Mutating a minibinder against a secreted Mycobacteriaceae protein

The target is a secreted protein from Mycobacteriaceae.

Target sequence: MALTYPAPAAWLALVTAVVAAPAAGADRPQPVPLYGTYNTFLDHSKQTFNGQPRPSDPSTQAASFTTTCDASGCVAHWLLLDRLTDNPNAPKMYDYRWSNDRWVSSSDYPFHCDDASLVDTRRSDFLMPNGDGSFHGERTFTVGAPGCPGDGPGVYWLPFTLTPS

Starting binder: SIDPEYIERAKRFILSVLGKPPDTPIKPEDFKGLDPHTAKVLGKLISELPEGVIENQEEILEILQ

Backbone model:
């Protein structure tokens, strides 16, 4: 009792093969999920400017991530959840892209100096998985000349953590 | 007054979340069948935009309810 199947029906099988499109995060290693709501602890107490201690008060921000993936990769779409502040034009939306072993983002950012003036910066983040659903990361603001009054051009750096909420 | 640059960034964000190219027309059908978290996020964002900056904005918000 043997059943033989001729296998010439490959054309019909392709109707469903689209679902097998590999996740763009197939580069090494696979993306660790970044989806849902998180509390971000910005540890300004460890902040530096050009490698020198520049401490300030830590803060917390609530944010959401929605993640989409295609053949070119996965993007986690960050949206700040805290109420809009005095500056409704401040960016509340960023994209994080999975790259190698971490989520990364880099974008223009209007940075508030101590005197409340705004200077253009490049904000760069990474997020490394901790293995328990949380992440740790580092944020930089790279400021070109002339920079903030009294400070000049340079790099502000701080560590942060991201905890599911 | 509303910053036109912010409105354009919000539209690009919406399209990116929906997996669509930039400058694609945003349509009510694009918001059907979204998972609850994505629907909530887009609903919050769109509800904070001025009326009428997105074509069929009221219909979209009803779908995202």
């Amino acid at each position: 009792m043997a059943l033989t199947y001729p296998a010439p029906a490959a054309w019909l099988a392709l109707v469903t093969a689209v679902v097998a499109a590999p996740a763009a995060g197939a580069d090494r290693p696979q993306p660790v999920p970044l989806y849902g709501t998180y509390n971000t602890f910005l540890d300004h107490s460890k902040q530096t400017f050009n490698g020198q201690p520049r401490p300030s008060d830590p803060s917390t921000q609530a944010a959401s991530f929605t993640t989409t993936c295609d053949a070119s990769g996965c993007v986690a779409h960050w949206l700040l959840l805290d109420r809009l502040t005095d500056n409704p034009n401040a960016p509340k939306m960023y994209d994080y892209r999975w790259s190698n072993d971490r989520w990364v983002s880099s974008s223009d950012y209007p940075f508030h100096c101590d005197d409340a003036s705004l200077v253009d910066t490049r904000r760069s983040d990474f997020l490394m998985p901790n293995g328990d659903g949380s992440f740790h990361g580092e944020r930089t603001f790279t400021v070109g000349a002339p920079g903030c009054p009294g400070d000049g051009p340079g790099v502000y750096w701080l560590p942060f953590t991201l905890t599911p909420s | 007054s509303i910053d036109p640059e912010y409105i354009e960034r919000a539209k690009r964000f919406i399209l990116s979340v929906l997996g669509k190219p930039p400058d694609t027309p945003i349509k009510p059908e694009d918001f059907k069948g979204l998972d609850p978290h994505t629907a909530k996020v887009l609903g919050k964002l769109i509800s904070e935009l001025p009326e009428g900056v997105i074509e069929n904005q009221e219909e979209i918000l009803e779908i995202l309810q």

Nothing here has been tested at the bench, so the structures and all effects on binding are computed predictions.

1. A10I puts a larger, branched side chain in the binder's first helix. The parent, here the starting design, has no reliably placed binding mode, so A10 has no known target partner. The candidate ranks about the same and the parent stays. The extra hydrophobic bulk does not settle the binder's position.

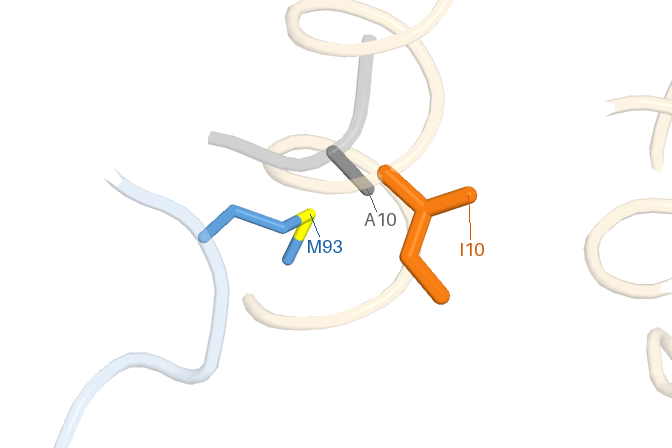
A10I near target M93, with the old side chain in gray, the new one in orange and target residues in blue. Only one of the repeated predictions is pictured each time, with dashes for its possible hydrogen bonds; the text goes by what most predictions agree on, which may be fewer bonds.

2. H37S swaps an imidazole ring in the second helix, with no assignable contacts, for a small hydroxyl side chain. Predicted affinity is lower, and H37 stays. The placement remains uncertain, so contacts cannot explain the drop.

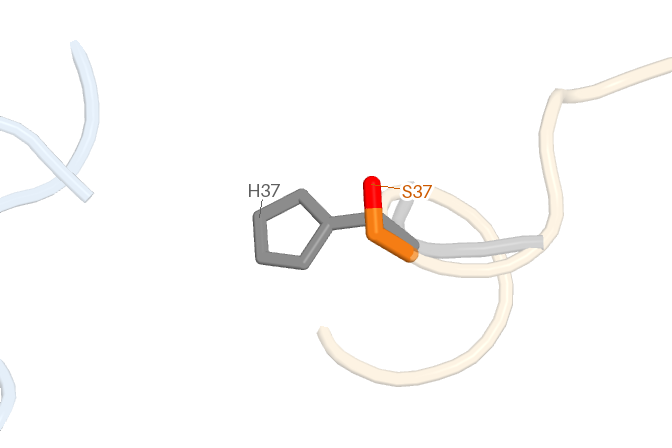
H37S, with the old binder overlaid on the new pose and no target residue near enough to draw.

3. F13L keeps a first-helix position hydrophobic but removes its ring, whose target partners are undetermined. This is predicted to impair binding and is dropped. Neither version docks convincingly, so a need for the broad aromatic surface is only a guess.

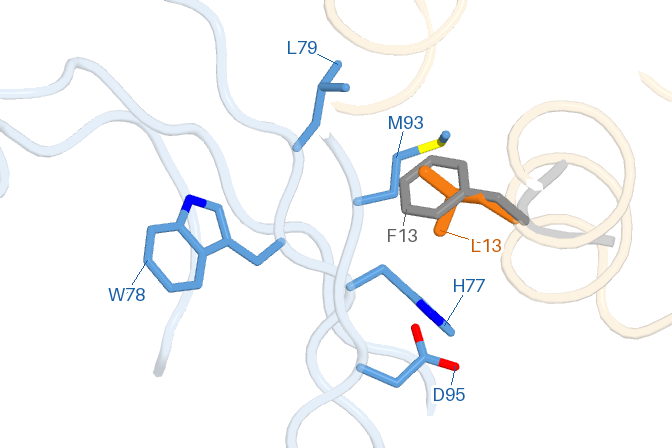
F13L beside target H77, W78, L79, M93 and D95.

4. V17H replaces a compact hydrophobe in the first helix, also without established contacts, with a polar ring. The candidate ranks worse, so V17 stays. There is no dependable complex to inspect, though histidine may be too large or too polar here.

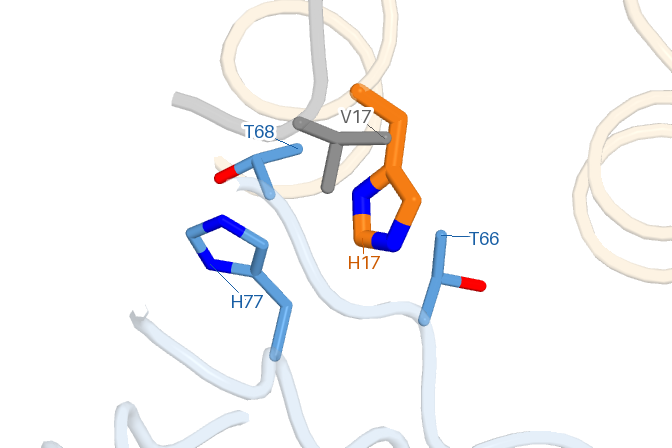
V17H beside target T66, T68 and H77.

5. E48D shortens an acidic side chain in the second helix, where the parent offers no trustworthy contacts. Predicted affinity is essentially unchanged and E48 is retained. The charge is conserved, and the binder's placement is just as unclear.

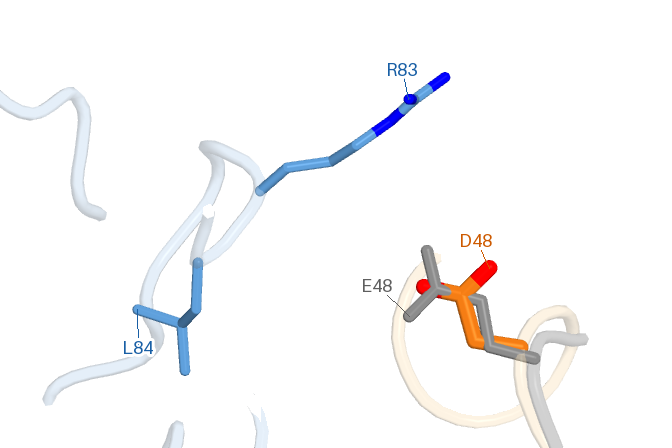
E48D near target R83 and L84.

6. D35M/H37S combines the serine substitution with a change from acid to hydrophobe in the loop before the second helix. Neither original residue has a defined partner. The pair ranks worse and is discarded, with the docking unresolved. Since H37S was unfavorable alone, this says little about M35.

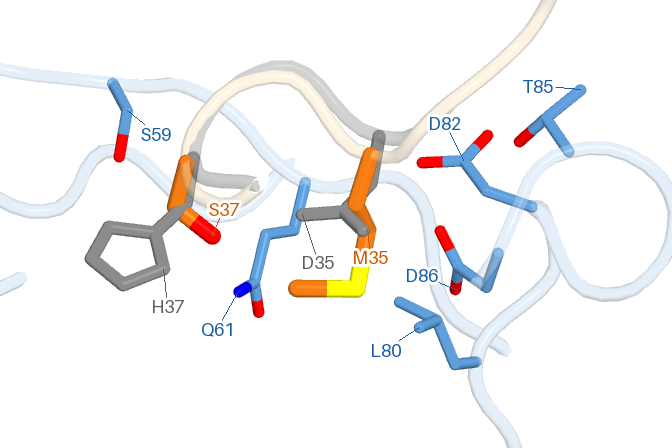
D35M/H37S with target S59, Q61, L80, D82, T85 and D86, the old binder overlaid on the new pose.

7. E48R reverses the charge at a second-helix position whose contacts are unknown. The mutation is predicted to impair binding and is not kept. Aspartate was tolerated, which suggests a preference for an acid, but there is no reliable pose to confirm why.

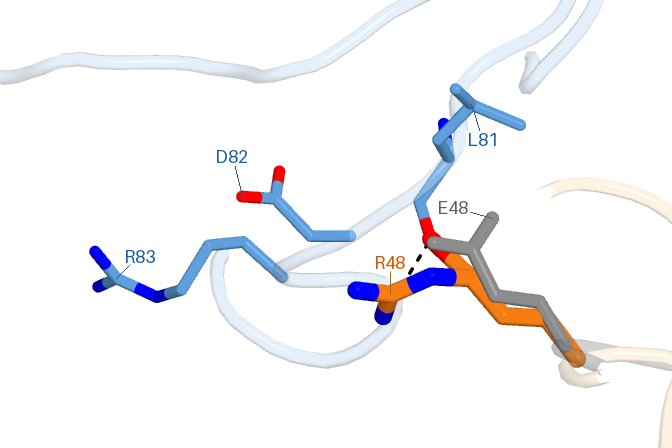
E48R with target L81, D82 and R83, the old binder overlaid on the new pose.

8. F13Y adds a hydroxyl to the first-helix phenylalanine, which has no assigned partner. The candidate ranks level with the parent, and F13 stays. The placement is again uncertain, but comparison with leucine hints that the ring itself matters.

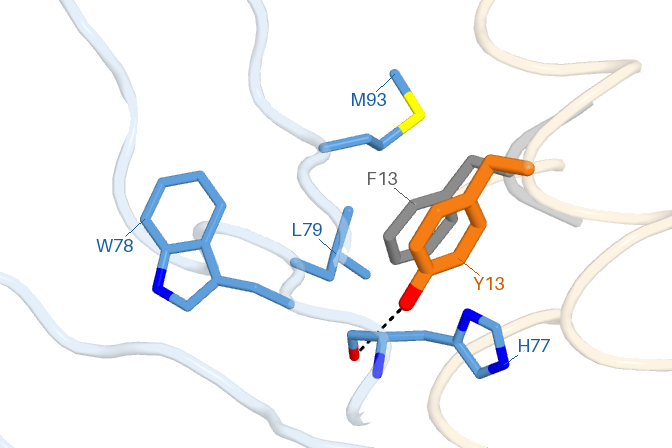
F13Y beside target H77, W78, L79 and M93.

9. S16Y/K44L introduces a large aromatic in the first helix and trades a lysine for leucine in the second. What either original residue touches is unclear. Predicted affinity falls, and both mutations are dropped. Without a credible complex or single mutants, neither can be blamed individually.

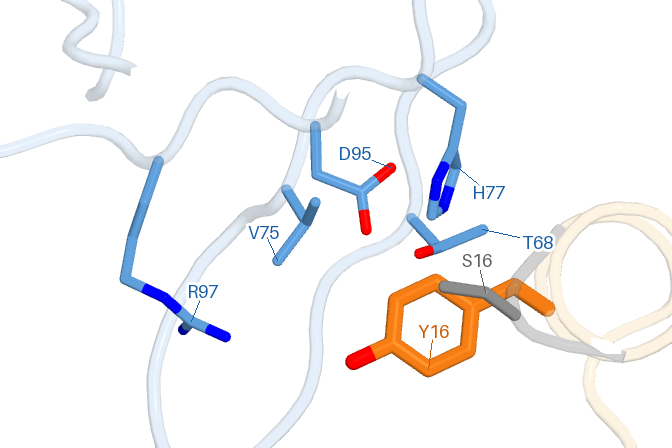
The S16Y site with target T68, V75, H77, D95 and R97.

10. L45T makes a second-helix hydrophobe, of undetermined contacts, smaller and more polar. It ranks worse, so L45 remains. No clear binding mode emerges. Threonine offers less nonpolar surface and suits helices less well than leucine, and either could contribute.

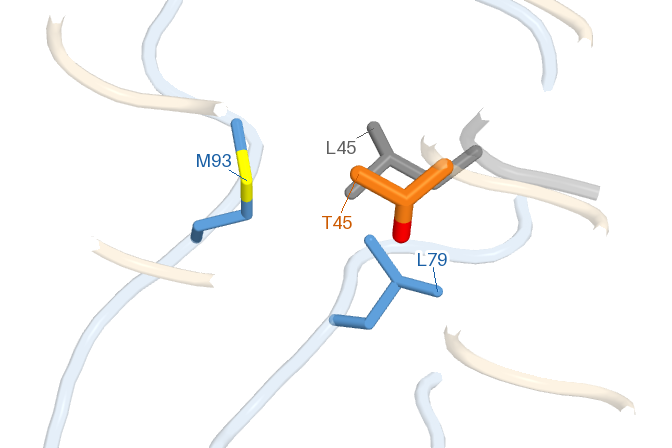
L45T near target L79 and M93.

11. H37R puts a long, positive side chain in place of the second-helix histidine, whose partners are unresolved. Predicted affinity drops and the parent stands. The docking is too uncertain to explain this, but neither a small polar residue nor a long basic one has matched histidine.

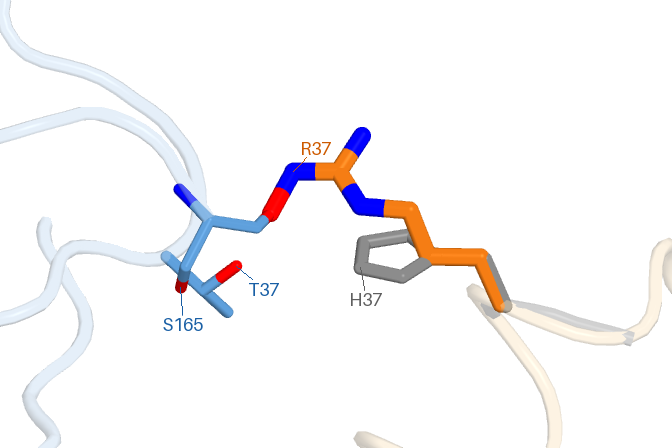
H37R with target T37 and S165, the old binder overlaid on the new pose.

12. R9E reverses a charge in the first helix, where R9 has no established target contact. The candidate ranks better and becomes the parent. The binder now has a well-defined pose, with E9 lying against target M93. No salt bridge accounts for the gain. Removing a positive charge from the neighborhood of target K92 might help, but that is an inference.

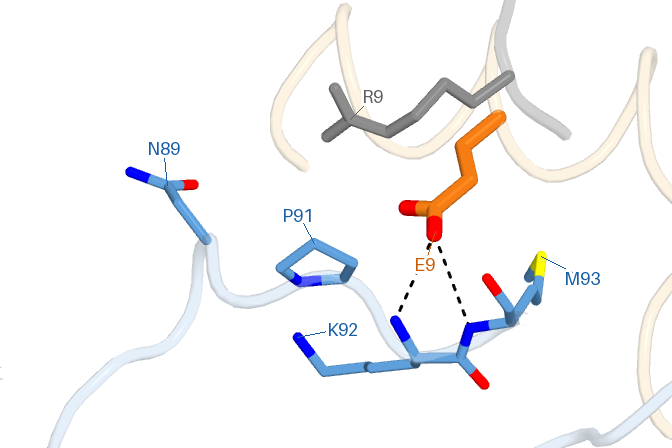
R9E with target N89, P91, K92 and M93.

13. S16P/V41L changes both helices of the R9E parent. Binder S16 hydrogen-bonds to target H77, and binder V41 rests against target T66. Predicted affinity is far lower, and the pair is rejected. The defined pose is lost too. Proline removes the hydroxyl and lacks the backbone NH that a helix uses, making it a plausible culprit. Leucine could also crowd T66, and the two effects cannot be separated.

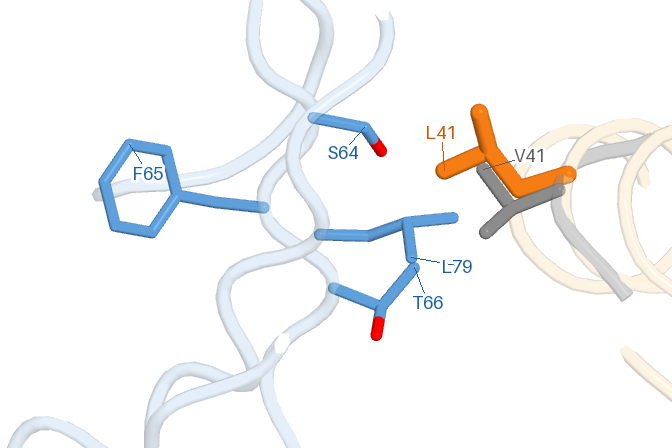
The V41L site with target S64, F65, T66 and L79, the variant overlaid on the earlier design's pose.

14. S16D places a carboxylate at the first-helix position where serine hydrogen-bonds to target H77. This is predicted to improve binding, so the parent becomes R9E/S16D. D16 sits close to target D95, a like-charge pairing that would normally be unfavorable. Meanwhile, binder H37 gains a hydrogen bond to target T66. A small shift in docking may outweigh the repulsion, but the contacts at position 16 do not explain the gain on their own.

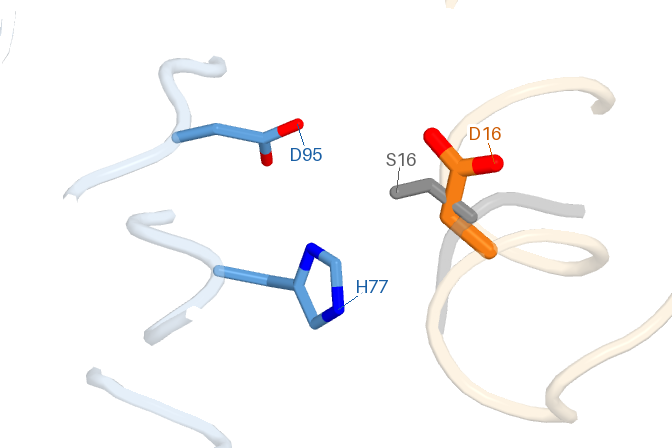
S16D beside target H77 and D95.

15. P28K/K44F changes a loop proline that makes no persistent target contact and a second-helix lysine that lies against target L81. The candidate ranks far better, and both mutations join the parent. K28 has no lasting contact either, while F44 takes over the packing on L81. An aromatic ring should cover a leucine better than a flexible, charged chain does, so K44F is the likelier source. It is not tested alone, however, and P28K could act through the loop's shape or the binder's charge.

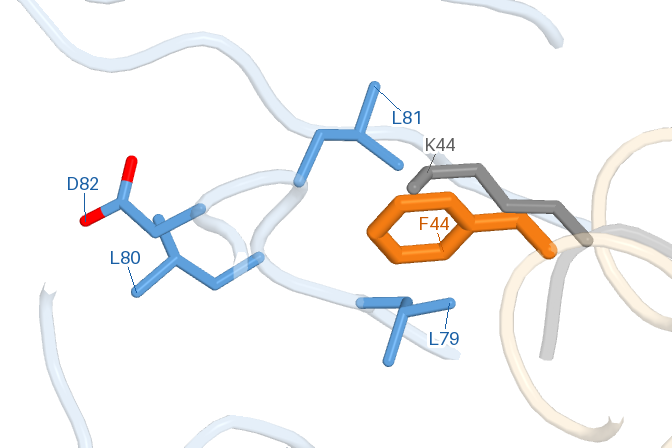
The K44F site with target L79, L80, L81 and D82.

16. F13Y/F44W enlarges an aromatic residue on each helix. In the parent, F13 nestles against target H77, L79 and M93, and F44 covers target L81. The pair is predicted to impair binding, so both phenylalanines stay. Y13 keeps its neighbors, adds target W78 and hydrogen-bonds to the H77 backbone, while W44 spreads over target L79, L81 and D82. Elsewhere, binder I2 reaches target L84 and binder V41 meets target S64. Binder H37 loses both its packing and its hydrogen bond with T66, bonding to S64 instead. The larger rings may push the binder into a poorer fit despite the added contacts. F13Y was neutral earlier, but in a parent with no settled pose, so that does not convict tryptophan.

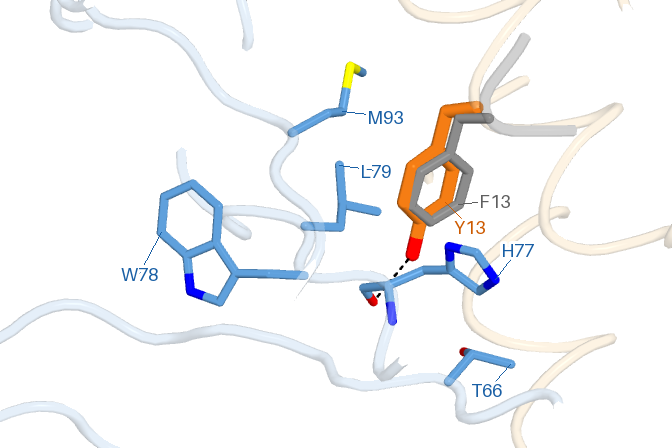
The F13Y site with target T66, H77, W78, L79 and M93.

17. E8R reverses the charge of a first-helix residue that has no consistent contact with the target. Predicted affinity hardly moves, and the parent is kept. R8 does not engage the target either, which probably explains why its charge matters so little.

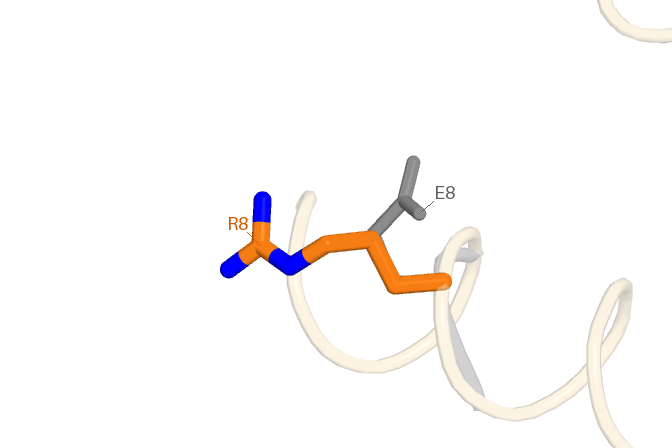
E8R, with no target residue near enough to draw.

The best design overall is R9E/S16D/P28K/K44F, which ranks far better than the start and has a confidently predicted interface.

Final binder: SIDPEYIEEAKRFILDVLGKPPDTPIKKEDFKGLDPHTAKVLGFLISELPEGVIENQEEILEILQ

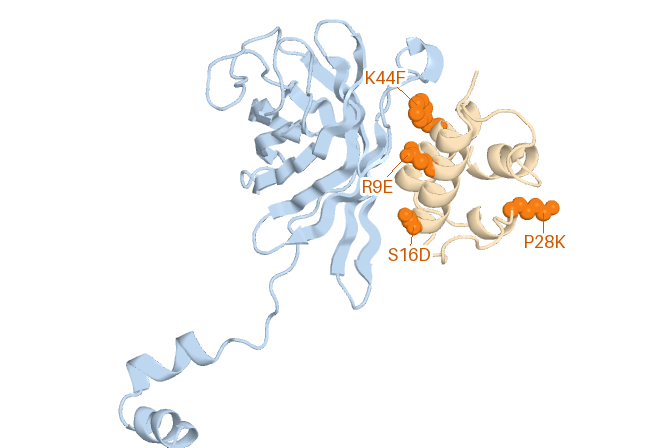
The final complex, with the target in pale blue, the binder in pale orange and side chains that differ from the start as orange spheres.

The predictions favor a binder that lays two helices across the target strands carrying T66, H77, L79 and M93. On the first helix, they favor an aromatic at 13 over target H77, L79 and M93, and a compact hydrophobe at 17 against T66 and H77. Glutamate is preferred to arginine at 9, beside M93, while binder Y6 packs against K92 and M93. Aspartate is preferred to serine at 16, where it leans on H77, despite the nearby target D95.

On the second helix, the predictions favor histidine at 37, which packs on target Y35, G36 and T66 and hydrogen-bonds to T66 and the F65 backbone. Binder D35 and T38 add hydrogen bonds to target Y35. Further along, they favor phenylalanine at 44 on target L81 (gained together with K28), leucine at 45 on L79, and an acid at 48 beside R83 and L84.

The changes to avoid are serine or arginine at 37, leucine at 13, histidine at 17, threonine at 45 and arginine at 48, although all were judged before the binder had a settled pose. S16P/V41L, S16Y/K44L and F13Y/F44W are disfavored as pairs, and the last shows that bigger rings with more contacts need not raise predicted affinity.